Edits to a minibinder against an Aspergillus cyanovirin-N domain protein

The target is a cyanovirin-N domain-containing protein from Aspergillus, possibly just one domain of it.

Target sequence: MRVQGILFLFGLGGACIATFTDTCSSLRLEDHVLFAKCQRSDHSYRFAPLNLNSCLGYQNGTIQKGKDAIRNLGCSFCLLNGARLQCMCYKGRGVIAPSLPLDLDTIISSHDGELNCDT

Starting binder sequence: QEEEEYMKKLDEFFKEVKKLGPKAQRKLFEKLAKELKPGDSIKELAKIVGKNKRKILKEIEKELQ

Predicted complex (target, then binder):
């Protein structure tokens, strides 16, 4: 029996480097700024801010990697549910609608008590 | 453009709802997600919230209790 093509997929995934919820908690959102309580490498904690407009863009109902998603005639009125972000977003022709949820773990990382955008 | 002005008015209303806390924000978000239809509209919503701001905020506060 042959299973050689599957073994390289069971290897090491690099995606787990991008998660910040392993070291951060108490997430809240003020306008376009995410705050979280993040552990530093010396095991102390700080509240770290991150401007989501540095990390998030908006294209036609989808918030994704990019810039300036949260703006007039973009997205606003954003919620966090855990690390999932959802906003009311402008869709053109006078319409707003909820965005698809975005898991910020796929976009943001934490390093030594600081939050950063994954590129 | 009129859409920018109406969206600004909605954003001002959204700020007032956020001051009531995360439960109020969630309640309004869920109502909007259910009730907004394609083609319905920033203009109508901005007019409703502009005329009825205090009533809507009071109703949201009441439902939080």
């Amino acid at each position: 029996m042959r299973v050689q093509g599957i073994l390289f997929l069971f290897g090491l995934g690099g995606a787990c480097i991008a998660t910040f919820t392993d070291t951060c908690s108490s997430l809240r959102l003020e306008d376009h700024v995410l705050f979280a309580k993040c552990q530093r490498s010396d095991h102390s904690y700080r509240f770290a801010p991150l401007n989501l407009n540095s990390c998030l863009g908006y294209q036609n109902g989808t918030i994704q990697k990019g810039k300036d998603a949260i703006r007039n005639l973009g997205c606003s009125f954003c919620l966090l549910n855990g690390a999932r972000l959802q906003c009311m977003c402008y869709k053109g022709r006078g319409v707003i609608a909820p965005s698809l949820p975005l898991d910020l773990d796929t976009i943001i990382s934490s390093h030594d008590g600081e939050l950063n955008c994954d590129t | 453009q009129e859409e920018e002005e109406y969206m600004k008015k909605l954003d001002e209303f959204f700020k007032e709802v956020k001051k009531l806390g995360p439960k109020a924000q969630r309640k309004l978000f869920e109502k909007l997600a259910k009730e907004l239809k394609p083609g319905d509209s920033i203009k109508e919503l901005a007019k409703i919230v502009g005329k009825n701001k205090r009533k809507i905020l009071k109703e949201i506060e009441k439902e939080l209790q």

Every structure and outcome here comes from prediction, and no binding has been measured.

The first variant puts methionine in place of the binder's Phe14, a first-helix residue that packs against the target's Phe77. The edit is predicted to be strongly deleterious. The complex can no longer be modelled with confidence, so there are no new contacts to read. Methionine is hydrophobic too, which suggests that the flat, rigid ring is what suits this spot.

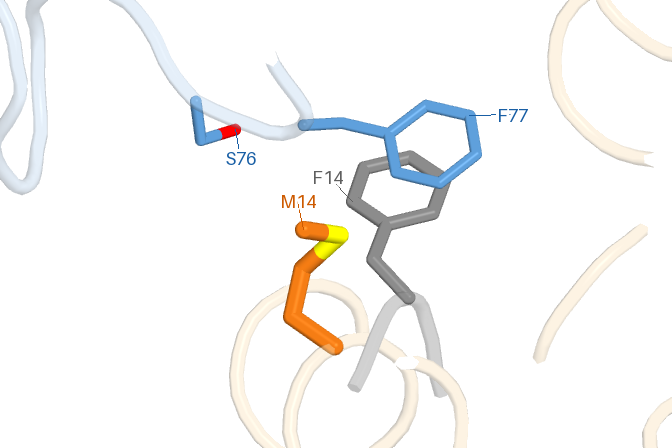
Methionine in place of Phe14 near the target's Ser76 and Phe77, with the old side chain gray, the new one orange and target residues blue. Each close-up shows one of several predicted models, with close polar atoms joined by dashes; the text goes by what most predictions agree on, which may be fewer bonds.

In the binder's third helix, arginine goes in place of Leu45, which only grazes the target's Ile96. This variant ranks far worse and yields no reliable binding arrangement. So faint a contact does not explain the loss. The leucine may help hold the binder's helices together, a job poorly suited to a charged side chain.

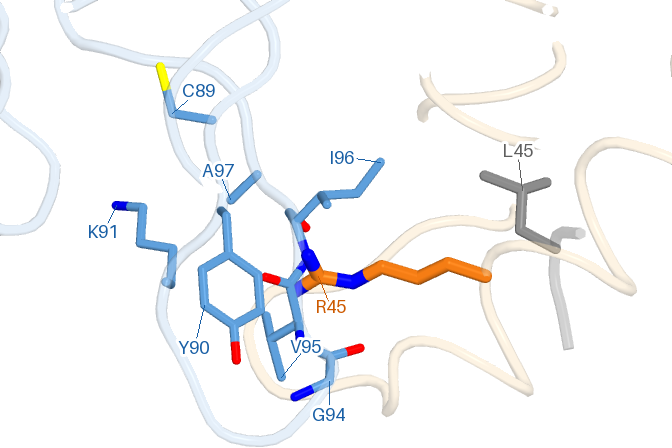
Arginine in place of Leu45, laid onto the earlier design's pose, near the target's Tyr90, Val95 and Ile96.

The binder's Lys18, in the first helix, forms a salt bridge with the target's Asp31 and rests against its Phe77. With tryptophan in its place, predicted binding weakens sharply, and the binder finds no dependable position. A bulky ring may not fit where a slender chain did, though the edit also removes the charge, and the two effects cannot be separated.

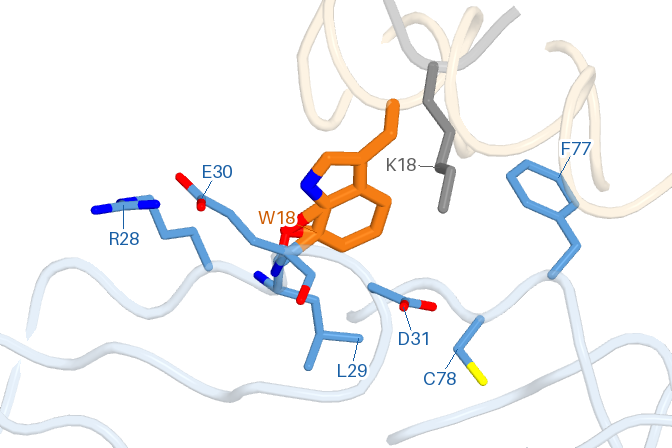
Tryptophan in place of Lys18, with the target's Asp31, Phe77 and Cys78.

Next comes glutamate in place of Asp40, a binder loop residue lightly touching the target's Gly94 and Val95. The variant comes out behind in the prediction. Glutamate only brushes Gly94. Elsewhere the binder's Leu32 gains packing on the target's Phe77, while its Ala33 leaves the target's Pro98. These small shifts give no clear cause.

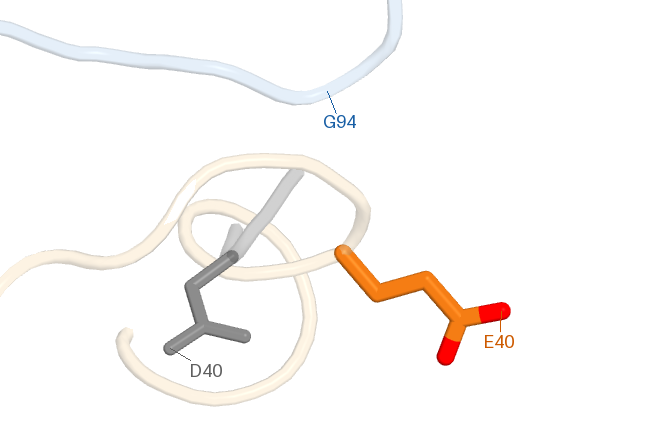
Glutamate in place of Asp40 beside the target's Gly94, with the old binder laid onto the new pose.

Lysine is tried in place of the binder's Glu3. Near the start of the first helix, this glutamate packs on the target's Tyr90 and Gly94 and hydrogen-bonds to Tyr90 and the Gly94 backbone. The modelled interface deteriorates greatly. Lysine makes neither bond and merely skims the target's Tyr90, Arg93 and Gly94. The binder's Asp11 also loses a hydrogen bond to the target's Ser76, although its Met7 gains some packing. Lysine cannot accept hydrogen bonds through its side chain, and its charge is probably unwelcome beside Arg93.

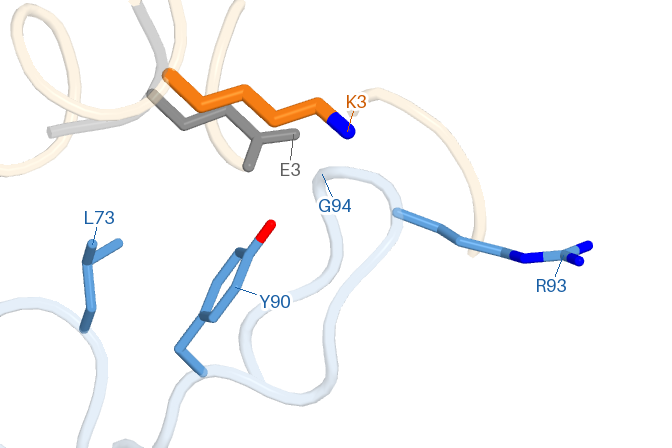
Lysine in place of Glu3, with the target's Tyr90, Arg93 and Gly94.

In the binder's second helix, alanine goes in place of Gln25, which lies against the target's Phe77 and Leu79 and hydrogen-bonds to the backbone of its Cys78. The edit is predicted to be beneficial, and this variant becomes the baseline. Alanine keeps the packing on Phe77 and Leu79. The binder's Lys18 takes over the bond to the Cys78 backbone, giving up its salt bridge with the target's Asp31. A small, helix-favoring residue seems sufficient here and may make room for the lysine. The salt bridge appears dispensable, so its loss alone is unlikely to explain the earlier tryptophan result.

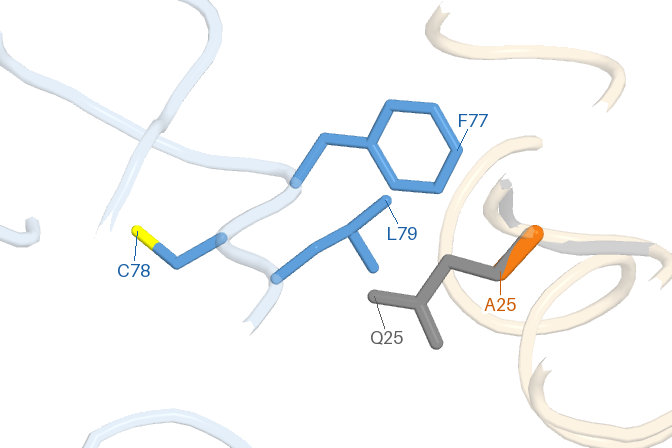
Alanine in place of Gln25, with the target's Phe77, Cys78 and Leu79.

On this baseline, glutamine is put in place of the binder's Met7, which packs from the first helix onto the target's Asn72 and Ile96. The variant falls far behind in the prediction. Glutamine makes only glancing contact with the target's Asn72, Leu73, Ser76 and Tyr90, and the binder's Glu4 and Lys18 lose their hydrogen bonds to the target. The two side chains are similar in length, so the likely problem is a polar amide where Ile96 favors a nonpolar partner.

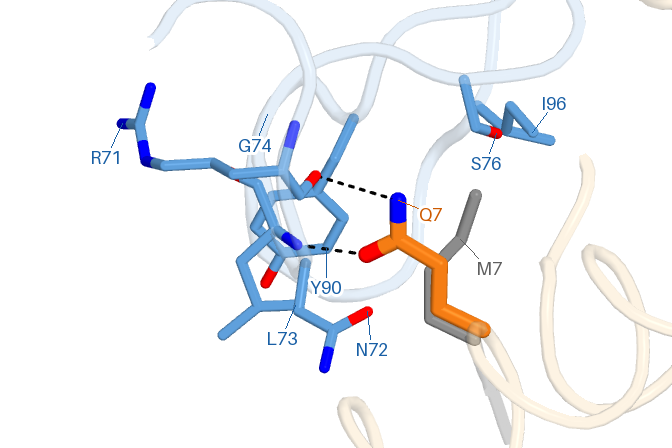
Glutamine in place of Met7, with the target's Asn72, Leu73, Ser76, Tyr90 and Ile96.

Another variant has arginine in place of the binder's Glu3, which still packs on the target's Tyr90 and hydrogen-bonds to it and to the Gly94 backbone. Binding is predicted to weaken greatly. Arginine keeps both kinds of contact with Tyr90 but loses the Gly94 bond, and the binder's Ile42 slips off the target's Val95. Contact with Tyr90 is apparently not enough. As with lysine, the missing acceptor and a positive charge near the target's Arg93 are plausible causes.

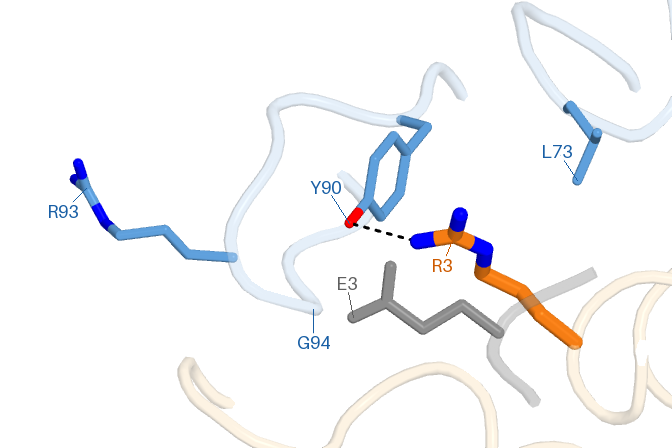
Arginine in place of Glu3, with the target's Tyr90, Arg93 and Gly94.

The binder's Ile42, in the third helix, packs along the target's Gly94, Val95 and Ile96 and shares a backbone-to-backbone hydrogen bond with Gly94. A variant with arginine in its place ranks worse. Only a faint touch on Gly94 remains at this position, though the binder's Met7 and Asp40 pick up packing nearby. The branched hydrophobic side chain probably seats the binder closely enough for the backbones to pair.

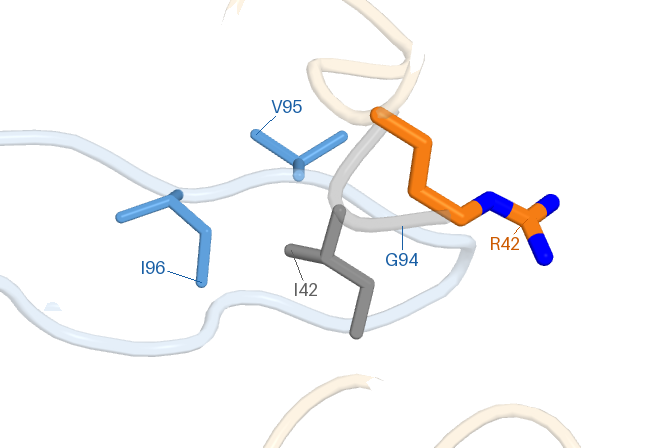
Arginine in place of Ile42, with the target's Gly94, Val95 and Ile96.

Aspartate now goes in place of the binder's Glu3, the residue bonded to the target's Tyr90 and Gly94 backbone. The modelled interface improves, and the edit joins Ala25 in the baseline. Aspartate preserves both hydrogen bonds and the packing on Tyr90, and the binder's Met7 now packs on that tyrosine too. The shorter acid may hold the same bonds with less flexibility while letting the helix settle closer. Set beside lysine and arginine, it points to a preference for negative charge.

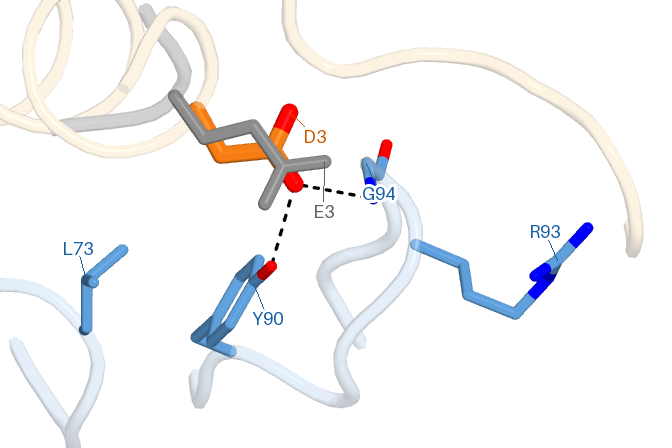
Aspartate in place of Glu3, with the target's Tyr90, Arg93 and Gly94.

Phenylalanine is placed at the binder's Asp40, still only just in reach of the target's Gly94 and Val95. The edit is predicted to be neutral and is not kept. The new residue forms a backbone-to-backbone hydrogen bond with the target's Ile96, while the binder's Leu36 stops packing there, so gain and loss may cancel. The loop evidently tolerates a large uncharged residue, which leaves the glutamate result unexplained.

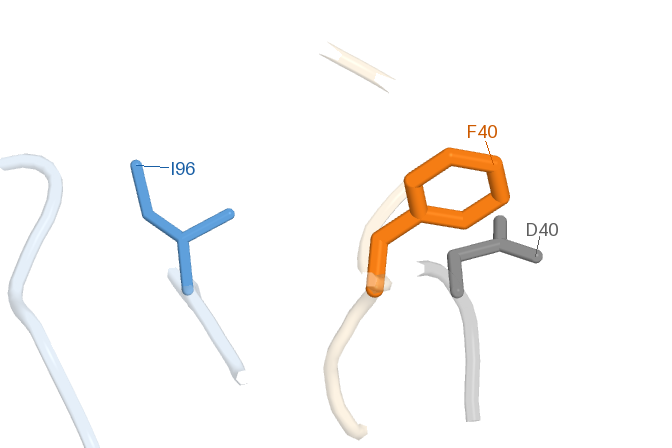
Phenylalanine in place of Asp40, beside the target's Ile96.

The binder's Phe29 reaches from the second helix across the target's Phe77, Leu79, Gln86, Cys87, Met88 and Pro98. Glutamine in its place is predicted to be highly deleterious. It packs only on Leu79 and adds a hydrogen bond to the Gln86 backbone. The binder's Ala33 and Leu36 also lose their packing on the target's Pro98 and Ile96. The new polar bond is probably poor compensation for uncovering a broad, mostly hydrophobic patch.

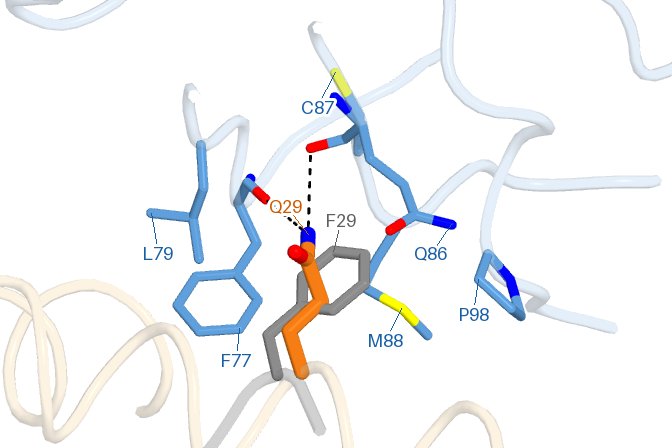
Glutamine in place of Phe29, with the target's Phe77, Leu79, Gln86, Met88 and Pro98.

Tyrosine is tried in place of the binder's Phe14, which in this baseline contacts the target's Phe77 and Ile96. The variant ranks about level, and the baseline stands. Tyrosine stays on Phe77 but no longer packs on Ile96, and the binder's Lys18 loses its bond to the target's Cys78 backbone. Given the methionine result, an aromatic ring against Phe77 looks like the important feature, with the hydroxyl tolerated.

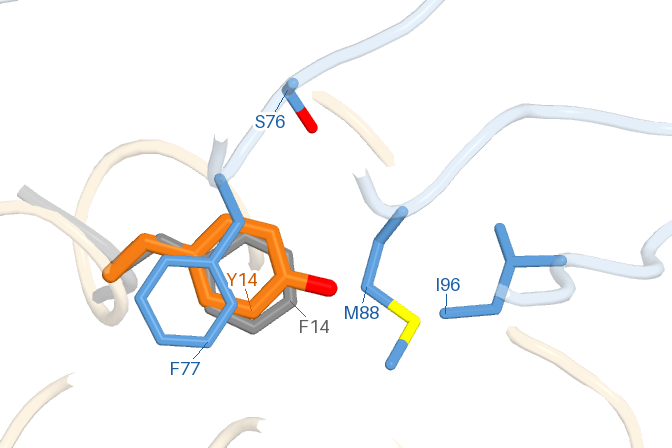
Tyrosine in place of Phe14, with the target's Phe77, Met88 and Ile96.

The binder's Glu4, in the first helix, packs on the target's Leu73 and has a backbone hydrogen bond with its Asn72. Putting tyrosine in its place leaves predicted binding essentially unchanged, and the edit is set aside. Both contacts survive, and the ring adds packing on Asn72. Neither the acid nor the extra surface seems to count for much here.

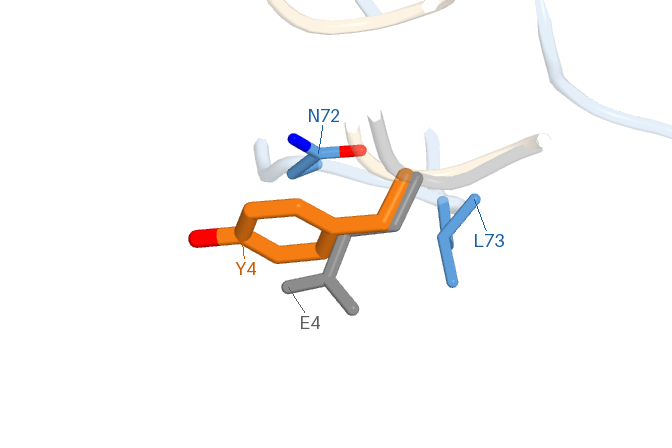
Tyrosine in place of Glu4, with the target's Asn72 and Leu73.

At the binder's N-terminus, asparagine goes in place of Gln1, which has only a marginal contact with the target's Tyr90. The modelled interface holds steady, and the baseline keeps its glutamine. Asparagine brushes the target's Leu73 instead. A similar polar residue on a probably mobile chain end would be expected to matter little.

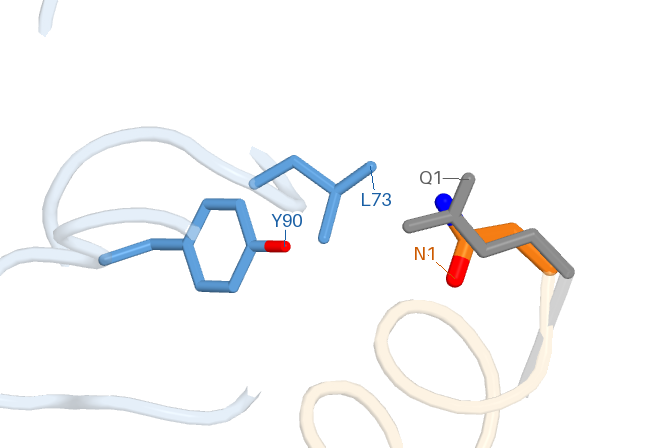
Asparagine in place of Gln1, with the target's Leu73 and Tyr90.

Aspartate goes in place of Lys8, a residue of the binder's first helix that just reaches the target's Asn72. This variant ranks worse. The aspartate forms a salt bridge with the target's Arg71, but the binder shifts position and its Glu4 loses hold of the target's Asn72 and Leu73. The new charge pair may draw the helix away from a better fit.

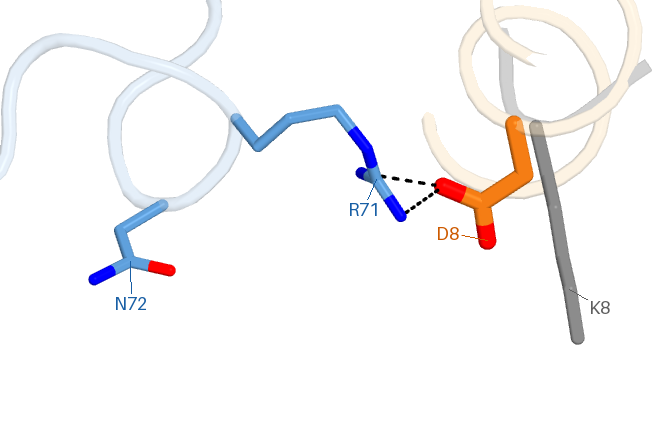
Aspartate in place of Lys8, with the target's Arg71 and Asn72.

Histidine is put in place of the binder's Ile42, which now packs on the target's Tyr90, Gly94, Val95 and Ile96 and pairs with the Gly94 backbone. The variant comes out far behind in the prediction. Histidine retains the backbone bond and the packing on Gly94 and Ile96, but loses Tyr90 and Val95. The binder's Asp3 and Glu4 also lose their bonds to the target's Gly94 and Asn72. Like arginine, this polar residue seems unable to fill the space as isoleucine does, even with the backbones still paired.

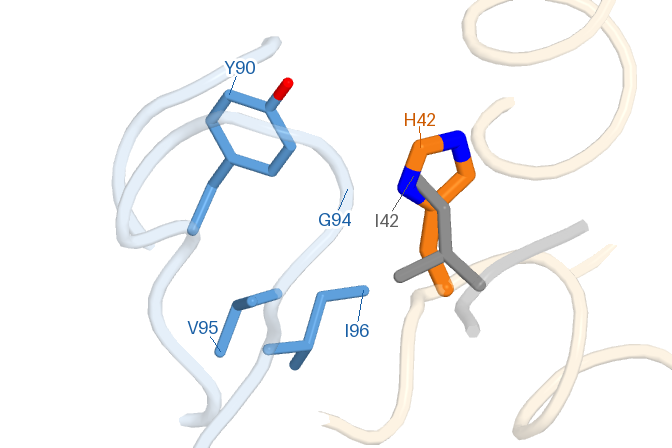
Histidine in place of Ile42, with the target's Tyr90, Gly94, Val95 and Ile96.

Leucine goes in place of the binder's Phe29, the ring spanning the target's Phe77, Leu79, Gln86, Cys87, Met88 and Pro98. The edit is predicted to weaken binding, though less than glutamine did. Leucine keeps much of the packing but misses Cys87 and Pro98. The binder's Phe14 and Lys18 gain contacts with the target's Met88 and Leu79, respectively. Hydrophobic character appears to do part of the job, and the reach of the larger ring the rest.

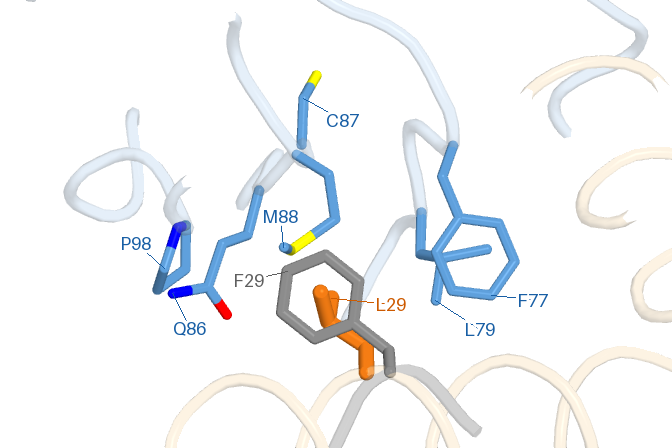
Leucine in place of Phe29, with the target's Phe77, Leu79, Cys87, Met88 and Pro98.

The binder's Ala33, in the second helix, sits against the target's Pro98. With aspartate in its place, the modelled interface deteriorates severely. The binder shifts, and the aspartate ends up hydrogen-bonded to the target's Arg71 and Ser76. The binder's Met7 and Ile42 lose their packing on the target's Tyr90 and Val95. A charged group probably cannot occupy the close, nonpolar contact with Pro98, and its new bonds belong to a less favorable arrangement.

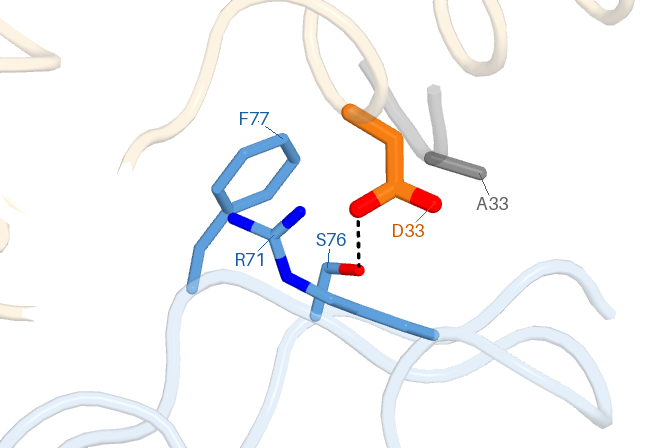
Aspartate in place of Ala33 with the target's Arg71, Ser76 and Phe77, the old binder laid onto the new pose.

The best design overall carries alanine in place of Gln25 and aspartate in place of Glu3. It ranks better than the starting binder, and its interface is predicted with confidence.

Final binder sequence: QEDEEYMKKLDEFFKEVKKLGPKAARKLFEKLAKELKPGDSIKELAKIVGKNKRKILKEIEKELQ

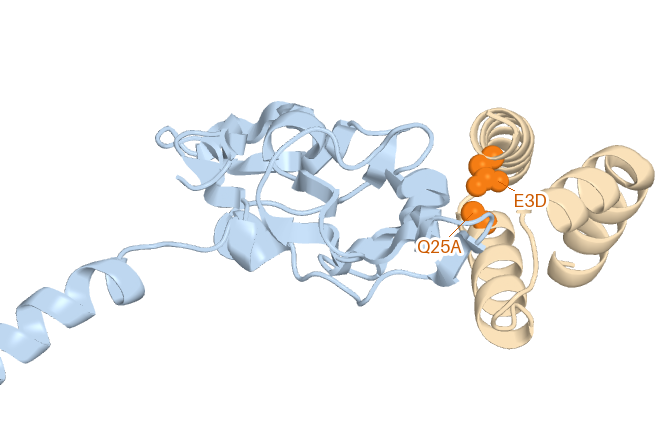
The whole final complex, with the target pale blue, the binder pale orange and the side chains that differ from the start as orange spheres.

The predictions favor a binder that covers the target's largely hydrophobic strands around Phe77, Leu79, Met88, Ile96 and Pro98. On the binder, that means phenylalanine at 29, an aromatic ring at 14, and nonpolar side chains such as Met7 and Ile42 toward the target's Tyr90 and Ile96. Alanine suits binder positions 25 and 33. The binder's Leu28, Leu32 and Leu36 add packing but are untested, and its Leu45 is worth keeping despite its slight contact.

At the edges, the predictions favor a short acid at binder position 3, bonded to the target's Tyr90 and Gly94 backbone, and lysine over tryptophan at 18. Binder positions 1 and 4 accept the edits tried without gain, and 40 accepts phenylalanine but not glutamate. The things to avoid are positive charge at binder position 3, polar or charged side chains at 7, 29, 33, 42 and 45, and acids at 8 or 33 that reach the target's Arg71 as the binder shifts. In these models, a new hydrogen bond or salt bridge does not make up for lost hydrophobic packing.